Mutations of a minibinder against a hemerythrin domain-containing protein

The binder covered a mostly helical surface of its target, a hemerythrin domain-containing protein from a Deltaproteobacteria bacterium, where nonpolar side chains lay alongside lysine and arginine. All structures and outcomes here were computed, and however believable they seem, none was measured.

Target sequence: MNATMERLSRQHRDVLGRLAAIESASTDGGDFAEFSAYLAHEVTQHFALEERALFPVLARHLSLVQGPLAVMNAEHVAFGDLLRDLAAAVRGDDHNRQRANVAEIIHLLRDHIAKEDRILFPMAARLLSVTEQGEVDTRAARLAGAELAV

Starting minibinder, 94 residues: MSLEEAEKIIKEELDDMDIAYQFVLAFPARDEKGRLAPDEFLFITHIDGPKDKPSKSPLRGSEEGWLLIEMKSSEATEENIRKTIREAVEKALR

Structure prediction before any mutation:
Amino acid sequence: MNATMERLSRQHRDVLGRLAAIESASTDGGDFAEFSAYLAHEVTQHFALEERALFPVLARHLSLVQGPLAVMNAEHVAFGDLLRDLAAAVRGDDHNRQRANVAEIIHLLRDHIAKEDRILFPMAARLLSVTEQGEVDTRAARLAGAELAV
Amino acid sequence: MSLEEAEKIIKEELDDMDIAYQFVLAFPARDEKGRLAPDEFLFITHIDGPKDKPSKSPLRGSEEGWLLIEMKSSEATEENIRKTIREAVEKALR
């Protein structure tokens, strides 16, 4: 698996750890403002890396409108909607809505990460040539140098 | 056996099992150095579960419905493809 997919997988482990922590805390009726900020920064940047480095190269072999990449992109959009709803619930001090949005985000992200770690990334490692894997890393390096705005 | 024929066989077997699916794709595999491995095929299938029990299926939209199958070309007969996808689906539905 190339360096960018290894980086993405390490980010997955960090995200999963944060999901477990917030899931434990949610039973206390907690304030999710810090979690909302974490999602807006860390997960959005993670998805941008996938959308701008990995998926465009994979799209030489996979459709962007039907199949696994279409599913992944649709889940990125669904995450954006859930994040906006969570941010609104935080601003409105609506704890029931915060808990509901957090639960949906946890389910979405766990399932999304599992698809990538167990299926999509192993498949990409078997699908992409050496040159194409190098191109993924080149795109990822350009994003790191440009630093994505959220 | 062509990749297109393998895709067709997998789709036919899923239809025979009355399993809903969103996609079936077949690819030549590459080795650890990114070179084509001419003796290996790679299949990815996204199943939704039984067509007549959509509410029972934890597979709709879930990672458990994503099935990745590697098969050697020497083993990629119609019989083995059908057997492999059937076993994978039955495992996923447990």
């Amino acid at each position: 698996m190339n360096a960018t997919m290894e980086r993405l997988s390490r980010q997955h482990r960090d995200v999963l750890g944060r999901l477990a922590a917030i899931e434990s805390a949610s039973t206390d009726g907690g304030d999710f403002a810090e979690f909302s900020a974490y999602l807006a920064h860390e997960v959005t940047q993670h998805f941008a890396l996938e959308e701008r480095a990995l998926f465009p190269v994979l799209a030489r072999h996979l459709s962007l409108v039907q199949g696994p990449l279409a599913v992944m992109n649709a889940e990125h959009v669904a995450f954006g909607d859930l994040l906006r709803d969570l941010a609104a619930a935080v601003r409105g001090d609506d704890h029931n809505r915060q808990r509901a949005n957090v639960a949906e985000i946890i389910h979405l992200l766990r399932d999304h990460i599992a698809k990538e770690d167990r299926i999509l990334f192993p498949m990409a490692a078997r699908l992409l040539s050496v040159t194409e894997q190098g191109e993924v890393d080149t795109r990822a390096a350009r994003l790191a140098g440009a630093e994505l705005a959220v | 056996m062509s990749l297109e024929e393998a895709e067709k066989i997998i789709k036919e077997e899923l239809d025979d099992m009355d399993i809903a699916y969103q996609f079936v794709l077949a690819f030549p595999a590459r080795d650890e150095k990114g070179r084509l491995a001419p003796d290996e095929f790679l299949f990815i299938t996204h199943i939704d579960g039984p067509k007549d029990k959509p509410s029972k299926s934890p597979l709709r939209g879930s990672e458990e419905g994503w099935l990745l199958i590697e098969m050697k070309s020497s083993e990629a007969t119609e019989e083995n493809i059908r057997k492999t996808i059937r076993e994978a689906v039955e495992k996923a539905l447990r």

Three binder strands faced the nonpolar patch, which included target Pro68, Val71, Met72, Ile119, Met123 and Leu127. Binder loops reached target Lys115, Arg118 and Arg126. Each mutant was made from, and compared with, the best design so far, called the template.

(1) R30H+E40Q was expected to reduce affinity. In the template, binder Arg30 hydrogen-bonded with target Arg126 and the Leu127 backbone, while binder Glu40 formed a salt bridge with Arg126. The mutant could not be placed reliably on the target. Both mutations probably loosened the hold around Arg126, but their effects could not be separated.

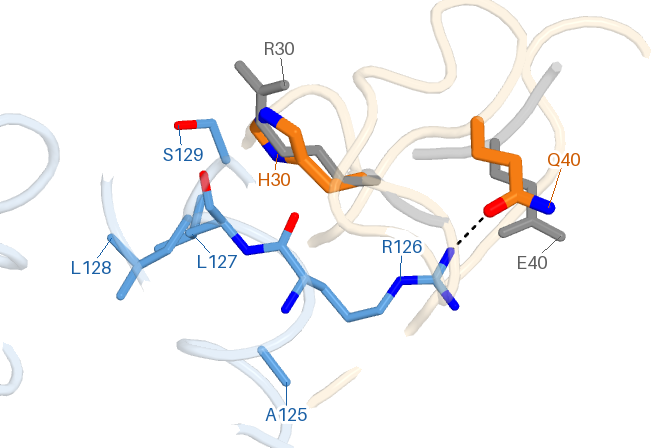
R30H+E40Q, with old side chains in gray, new ones in orange and target Ala125 through Ser129 in blue. The close-ups each come from a single predicted structure, whose polar contacts are dashed; some don't hold up in repeat predictions, and the text doesn't count them.

(2) With L68I, computed binding went down sharply. Leu68, on the binder's third strand, had rested against target Ile119 and Met123, and no dependable binding mode emerged with isoleucine. Since the two residues are similar in size and hydrophobicity, the site appeared sensitive to shape, perhaps disfavoring a branch next to the backbone.

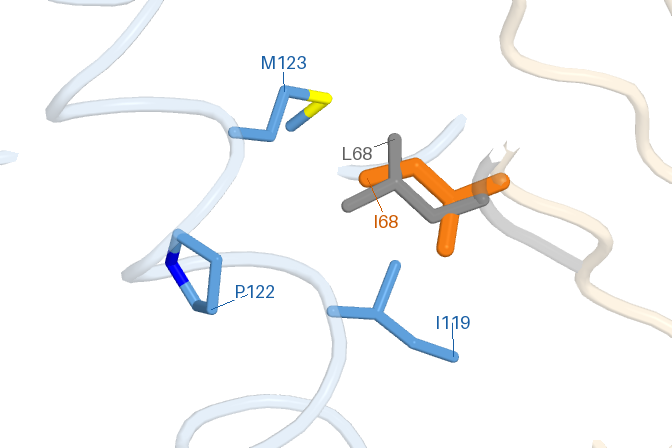
L68I beside target Ile119, Pro122 and Met123.

(3) E32D+H46I outperformed the template in silico and replaced it. On the binder's second strand, His46 had only grazed target Val71, whereas Ile46 settled against target Pro68. Binder position 32 had no lasting contact in either form. Elsewhere, binder Phe27 exchanged target Leu62 for Met123, and binder Ile44 and Glu63 lost packing with target Ile119 and Asp111, respectively. A nonpolar partner for the proline ring was the likeliest benefit, although H46I was not tested alone.

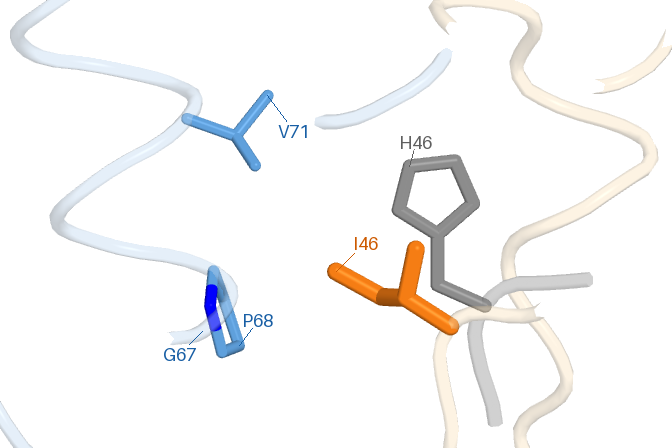
H46I with target Gly67, Pro68 and Val71.

(4) The F23V+R30K mutant was expected to be a much weaker binder. Binder Phe23 had covered target Gly67 and Pro68, but in the mutant's different orientation Val23 merely brushed target His61 and Leu62. Binder Lys30 only skimmed target Arg118, and the hydrogen bonds around Arg126 were gone. Keeping a positive charge was thus insufficient in this pairing.

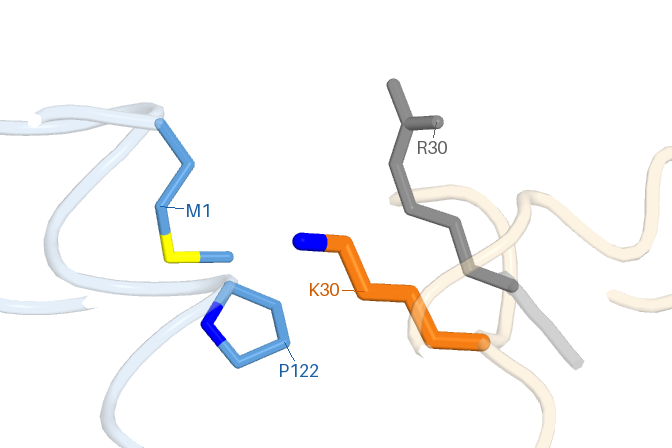
R30K with target Met1 and Pro122, the template binder superposed on the mutant's pose.

(5) F27W+W66D underperformed badly in silico. Binder Trp66 had spanned target Pro68, Val71, Met72, Lys115 and Ile119, and binder Phe27 had lain against Met123, Arg126 and Leu127. The mutant's placement was uncertain. A small, charged aspartate was presumably a poor substitute for the broad indole ring, though the added bulk at position 27 may also have mattered.

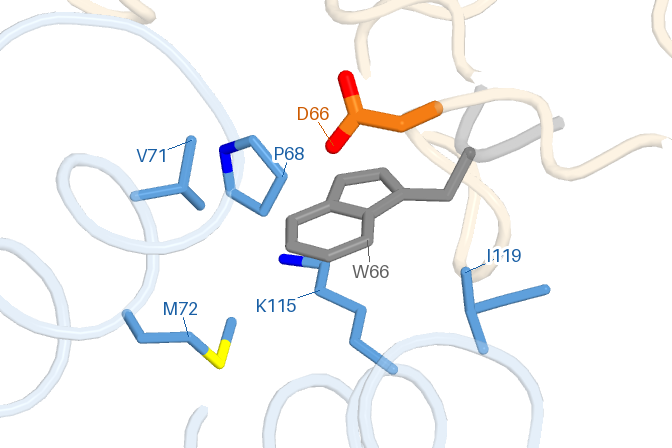
W66D, overlaid on the template's pose, among target Pro68, Val71, Met72, Lys115 and Ile119.

(6) Computed binding fell steeply for R30Q+L68Q. Binder Gln30 kept hydrogen bonds to the backbone of target Arg126 and Leu127, but Gln68 lost target Met123 and scarcely reached Arg118 and Ile119. The binder shifted, gaining packing through Phe23 and Leu25 while its Ile46 left target Pro68 and its Gly61 lost a hydrogen bond to Lys115. A polar amide plausibly fitted the leucine's site poorly, although R30Q could have contributed.

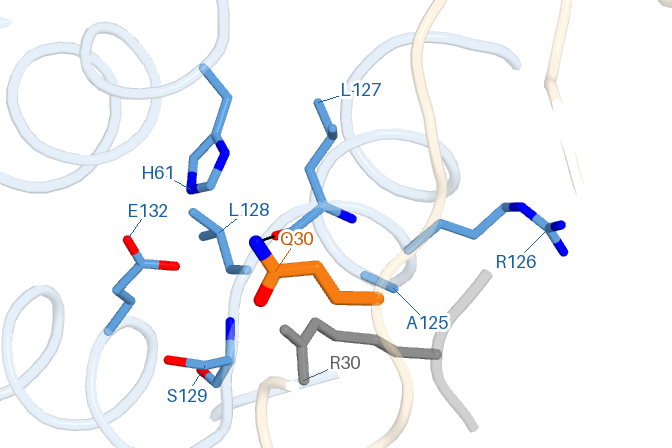
R30Q near target His61, Ala125 through Ser129, and Glu132.

(7) L68R was expected to reduce affinity greatly. It put a long, charged side chain where binder Leu68 had met target Ile119 and Met123, and no well-defined complex was predicted. Arginine probably suited neither this nonpolar surface nor the positive charge of nearby target Arg126.

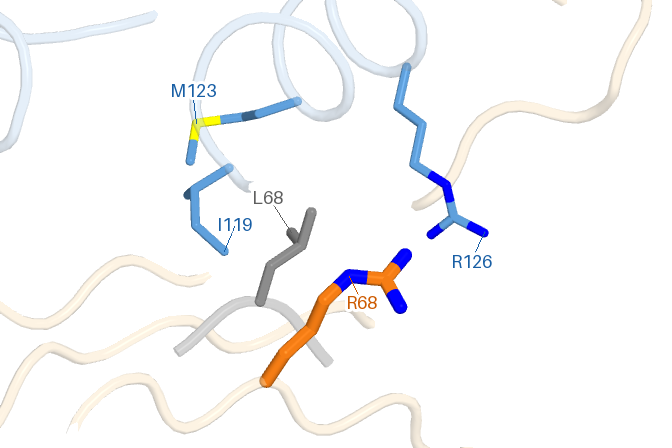
L68R with target Ile119, Met123 and Arg126.

(8) G34T underperformed by a wide margin in silico. Binder Gly34, in a loop, had made only glancing contact with target Leu128, Ser129, Val130 and Gln133, and the mutant could not be positioned with confidence. Such sparse contacts did not explain the result. The loop may have needed glycine's small size or backbone freedom.

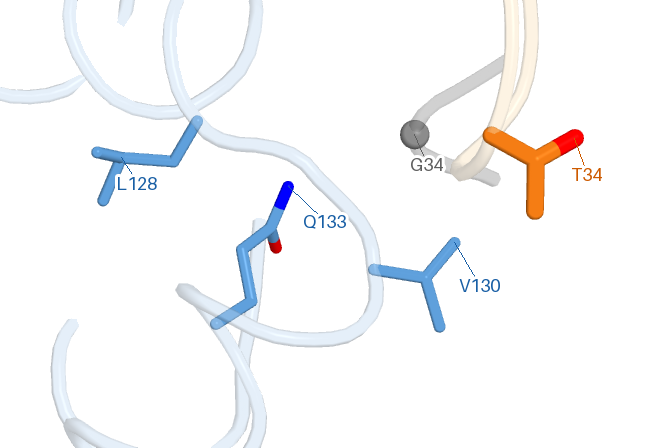
G34T, overlaid on the template's pose, near target Leu128, Val130 and Gln133.

(9) For F27P+R30I, computed binding dropped far below the template's. Binder Phe27 and Arg30 had together engaged target Met123 and Arg126 through Ser129, whereas the mutant had no trustworthy placement. Proline lacks an amide hydrogen and may have distorted the first strand, while isoleucine offered no side-chain hydrogen bonds.

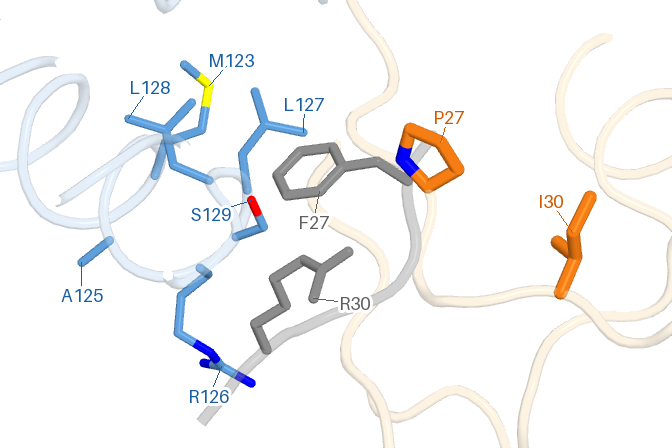
F27P+R30I, overlaid on the template's pose, with target Met123 and Ala125 through Ser129.

(10) R30T+W66I was expected to give a far weaker binder. Shorter, branched residues replaced binder Arg30, which had held target Arg126 and the following loop, and binder Trp66, which had bridged target Pro68 and Ile119. The predicted arrangement was unreliable. Isoleucine kept hydrophobicity but perhaps lacked the reach, though neither mutation was isolated.

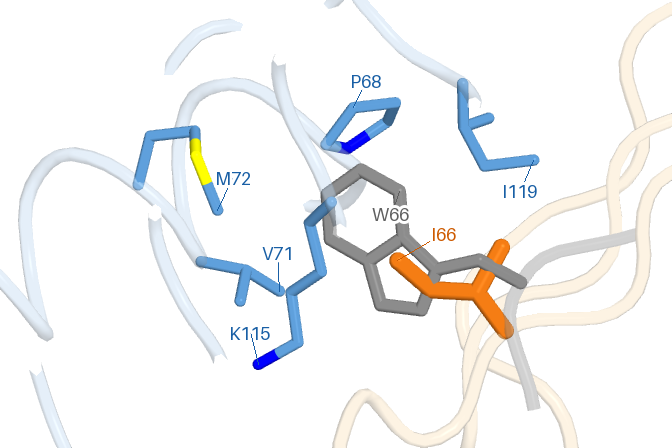
W66I, overlaid on the template's pose, with target Pro68, Val71, Met72, Lys115 and Ile119.

(11) Computed binding went up with E63A, which was carried forward. Binder Ala63 retained packing against target Ala114 and Lys115 but gave up the salt bridge to Arg118, which paired with binder Glu64 instead. A methyl group apparently sufficed here, and removing one of two adjacent negative charges may have helped the loop settle.

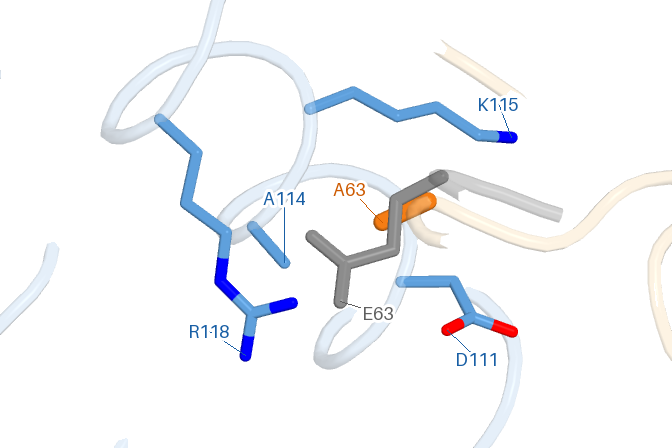
E63A beside target Asp111, Ala114, Lys115 and Arg118.

(12) F23L+F27S was expected to reduce affinity severely. Binder Leu23 left target Gly67 and Pro68 for a marginal contact with Gln66, and binder Ser27 lost Met123 and hardly reached Leu127. Binder Gln22 and Val24 picked up Gly67 and Pro68, but binder Arg30 lost a hydrogen bond to target Arg126. The new contacts seemingly could not replace the aromatic rings.

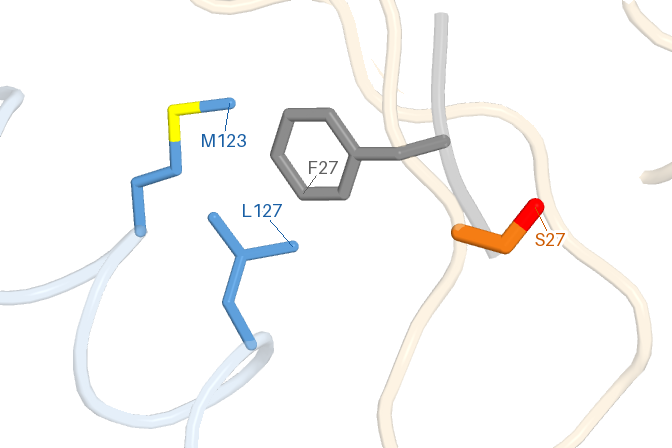
F27S with target Met123 and Leu127.

(13) The L68A mutant underperformed in silico. Binder Ala68 still met target Ile119 but no longer reached Met123. The penalty was milder than those seen with isoleucine or arginine on earlier templates, suggesting that underfilling this site cost less than a mismatch in shape or charge.

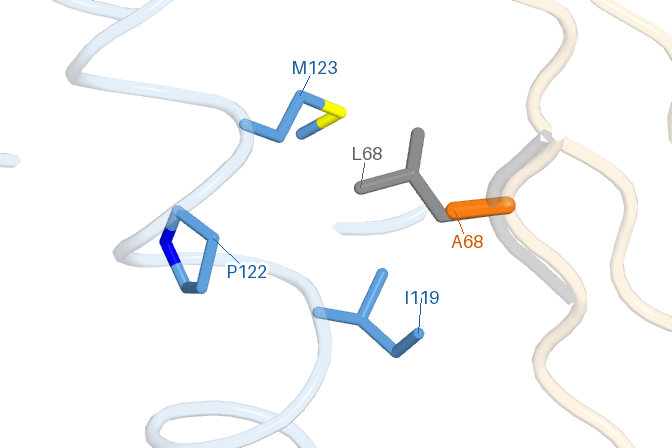
L68A beside target Ile119, Pro122 and Met123.

(14) K33R+E64A was expected to enhance affinity and became the template. Binder Lys33 had lacked a stable contact, and Arg33 only brushed target Val130. Binder Ala64 lost the salt bridge to target Arg118. These contacts did not account for the gain, but they suggested that pairing a charge with Arg118 was dispensable.

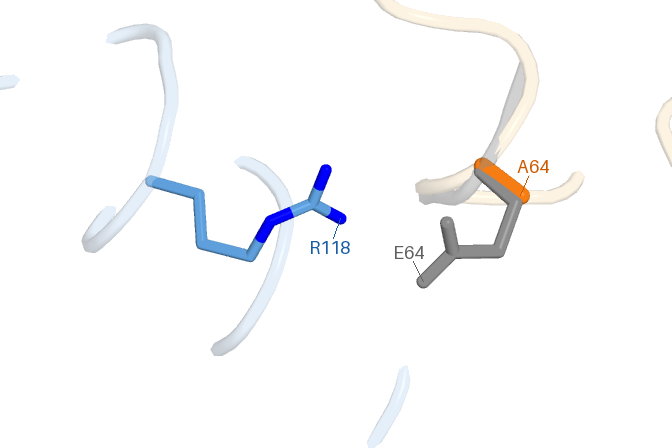
E64A with target Arg118.

(15) G34A lowered computed binding. Binder Ala34 packed against target Val130, which glycine had only grazed, so added contact did not mean improvement. Together with the larger loss for threonine, this pointed to a loop with little room or conformational tolerance for a side chain.

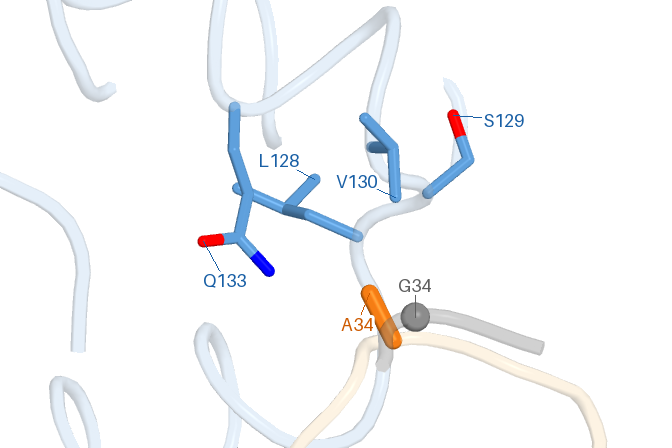
G34A near target Leu128, Ser129, Val130 and Gln133.

(16) L42A+L67F left computed binding essentially unchanged, and the template was kept. Binder position 42 lost its packing against target Arg126, while position 67 stayed at the fringe of target Ile119. Both seemed peripheral, unless opposing effects cancelled.

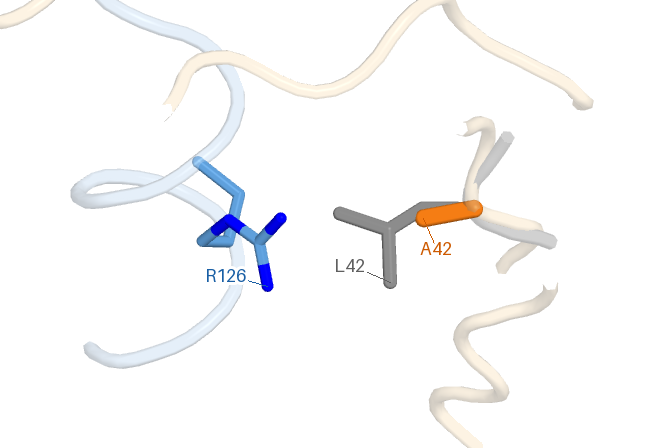
L42A with target Arg126.

The best design was mutant 14, which carried E32D+K33R+H46I+E63A+E64A relative to the start. Its interface was predicted with confidence, and it was expected to be a much stronger binder than the starting design.

Final sequence: MSLEEAEKIIKEELDDMDIAYQFVLAFPARDDRGRLAPDEFLFITIIDGPKDKPSKSPLRGSAAGWLLIEMKSSEATEENIRKTIREAVEKALR

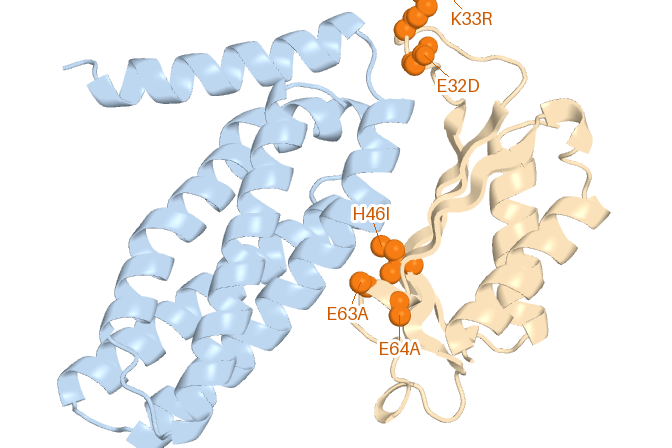
The final complex, with the target in pale blue, the binder in pale orange and side chains that differ from the start as orange spheres.

Overall, the predictions favored a binder whose strands presented a well-fitted nonpolar face: Phe23 and Ile46 at target Pro68, Phe27 at Met123 and Leu127, Ile44 and Leu68 at Ile119 and Met123, and Trp66 reaching from Pro68 to Ile119. The case for leucine at position 68 was the most direct, since the aromatic residues were changed only in double mutants. Around target Arg126, the favored designs kept the hydrogen bonds of binder Arg30 and the salt bridges of binder Glu40 and Glu70, although none was tested singly. In the binder's loops, the predictions favored glycine at 34 and alanine at 63, and accepted alanine at 64, with no need for a salt bridge to target Arg118. They disfavored a side chain at 34, a smaller, beta-branched or charged residue at 68, and every combination that removed Arg30 or one of the interface's phenylalanine or tryptophan rings.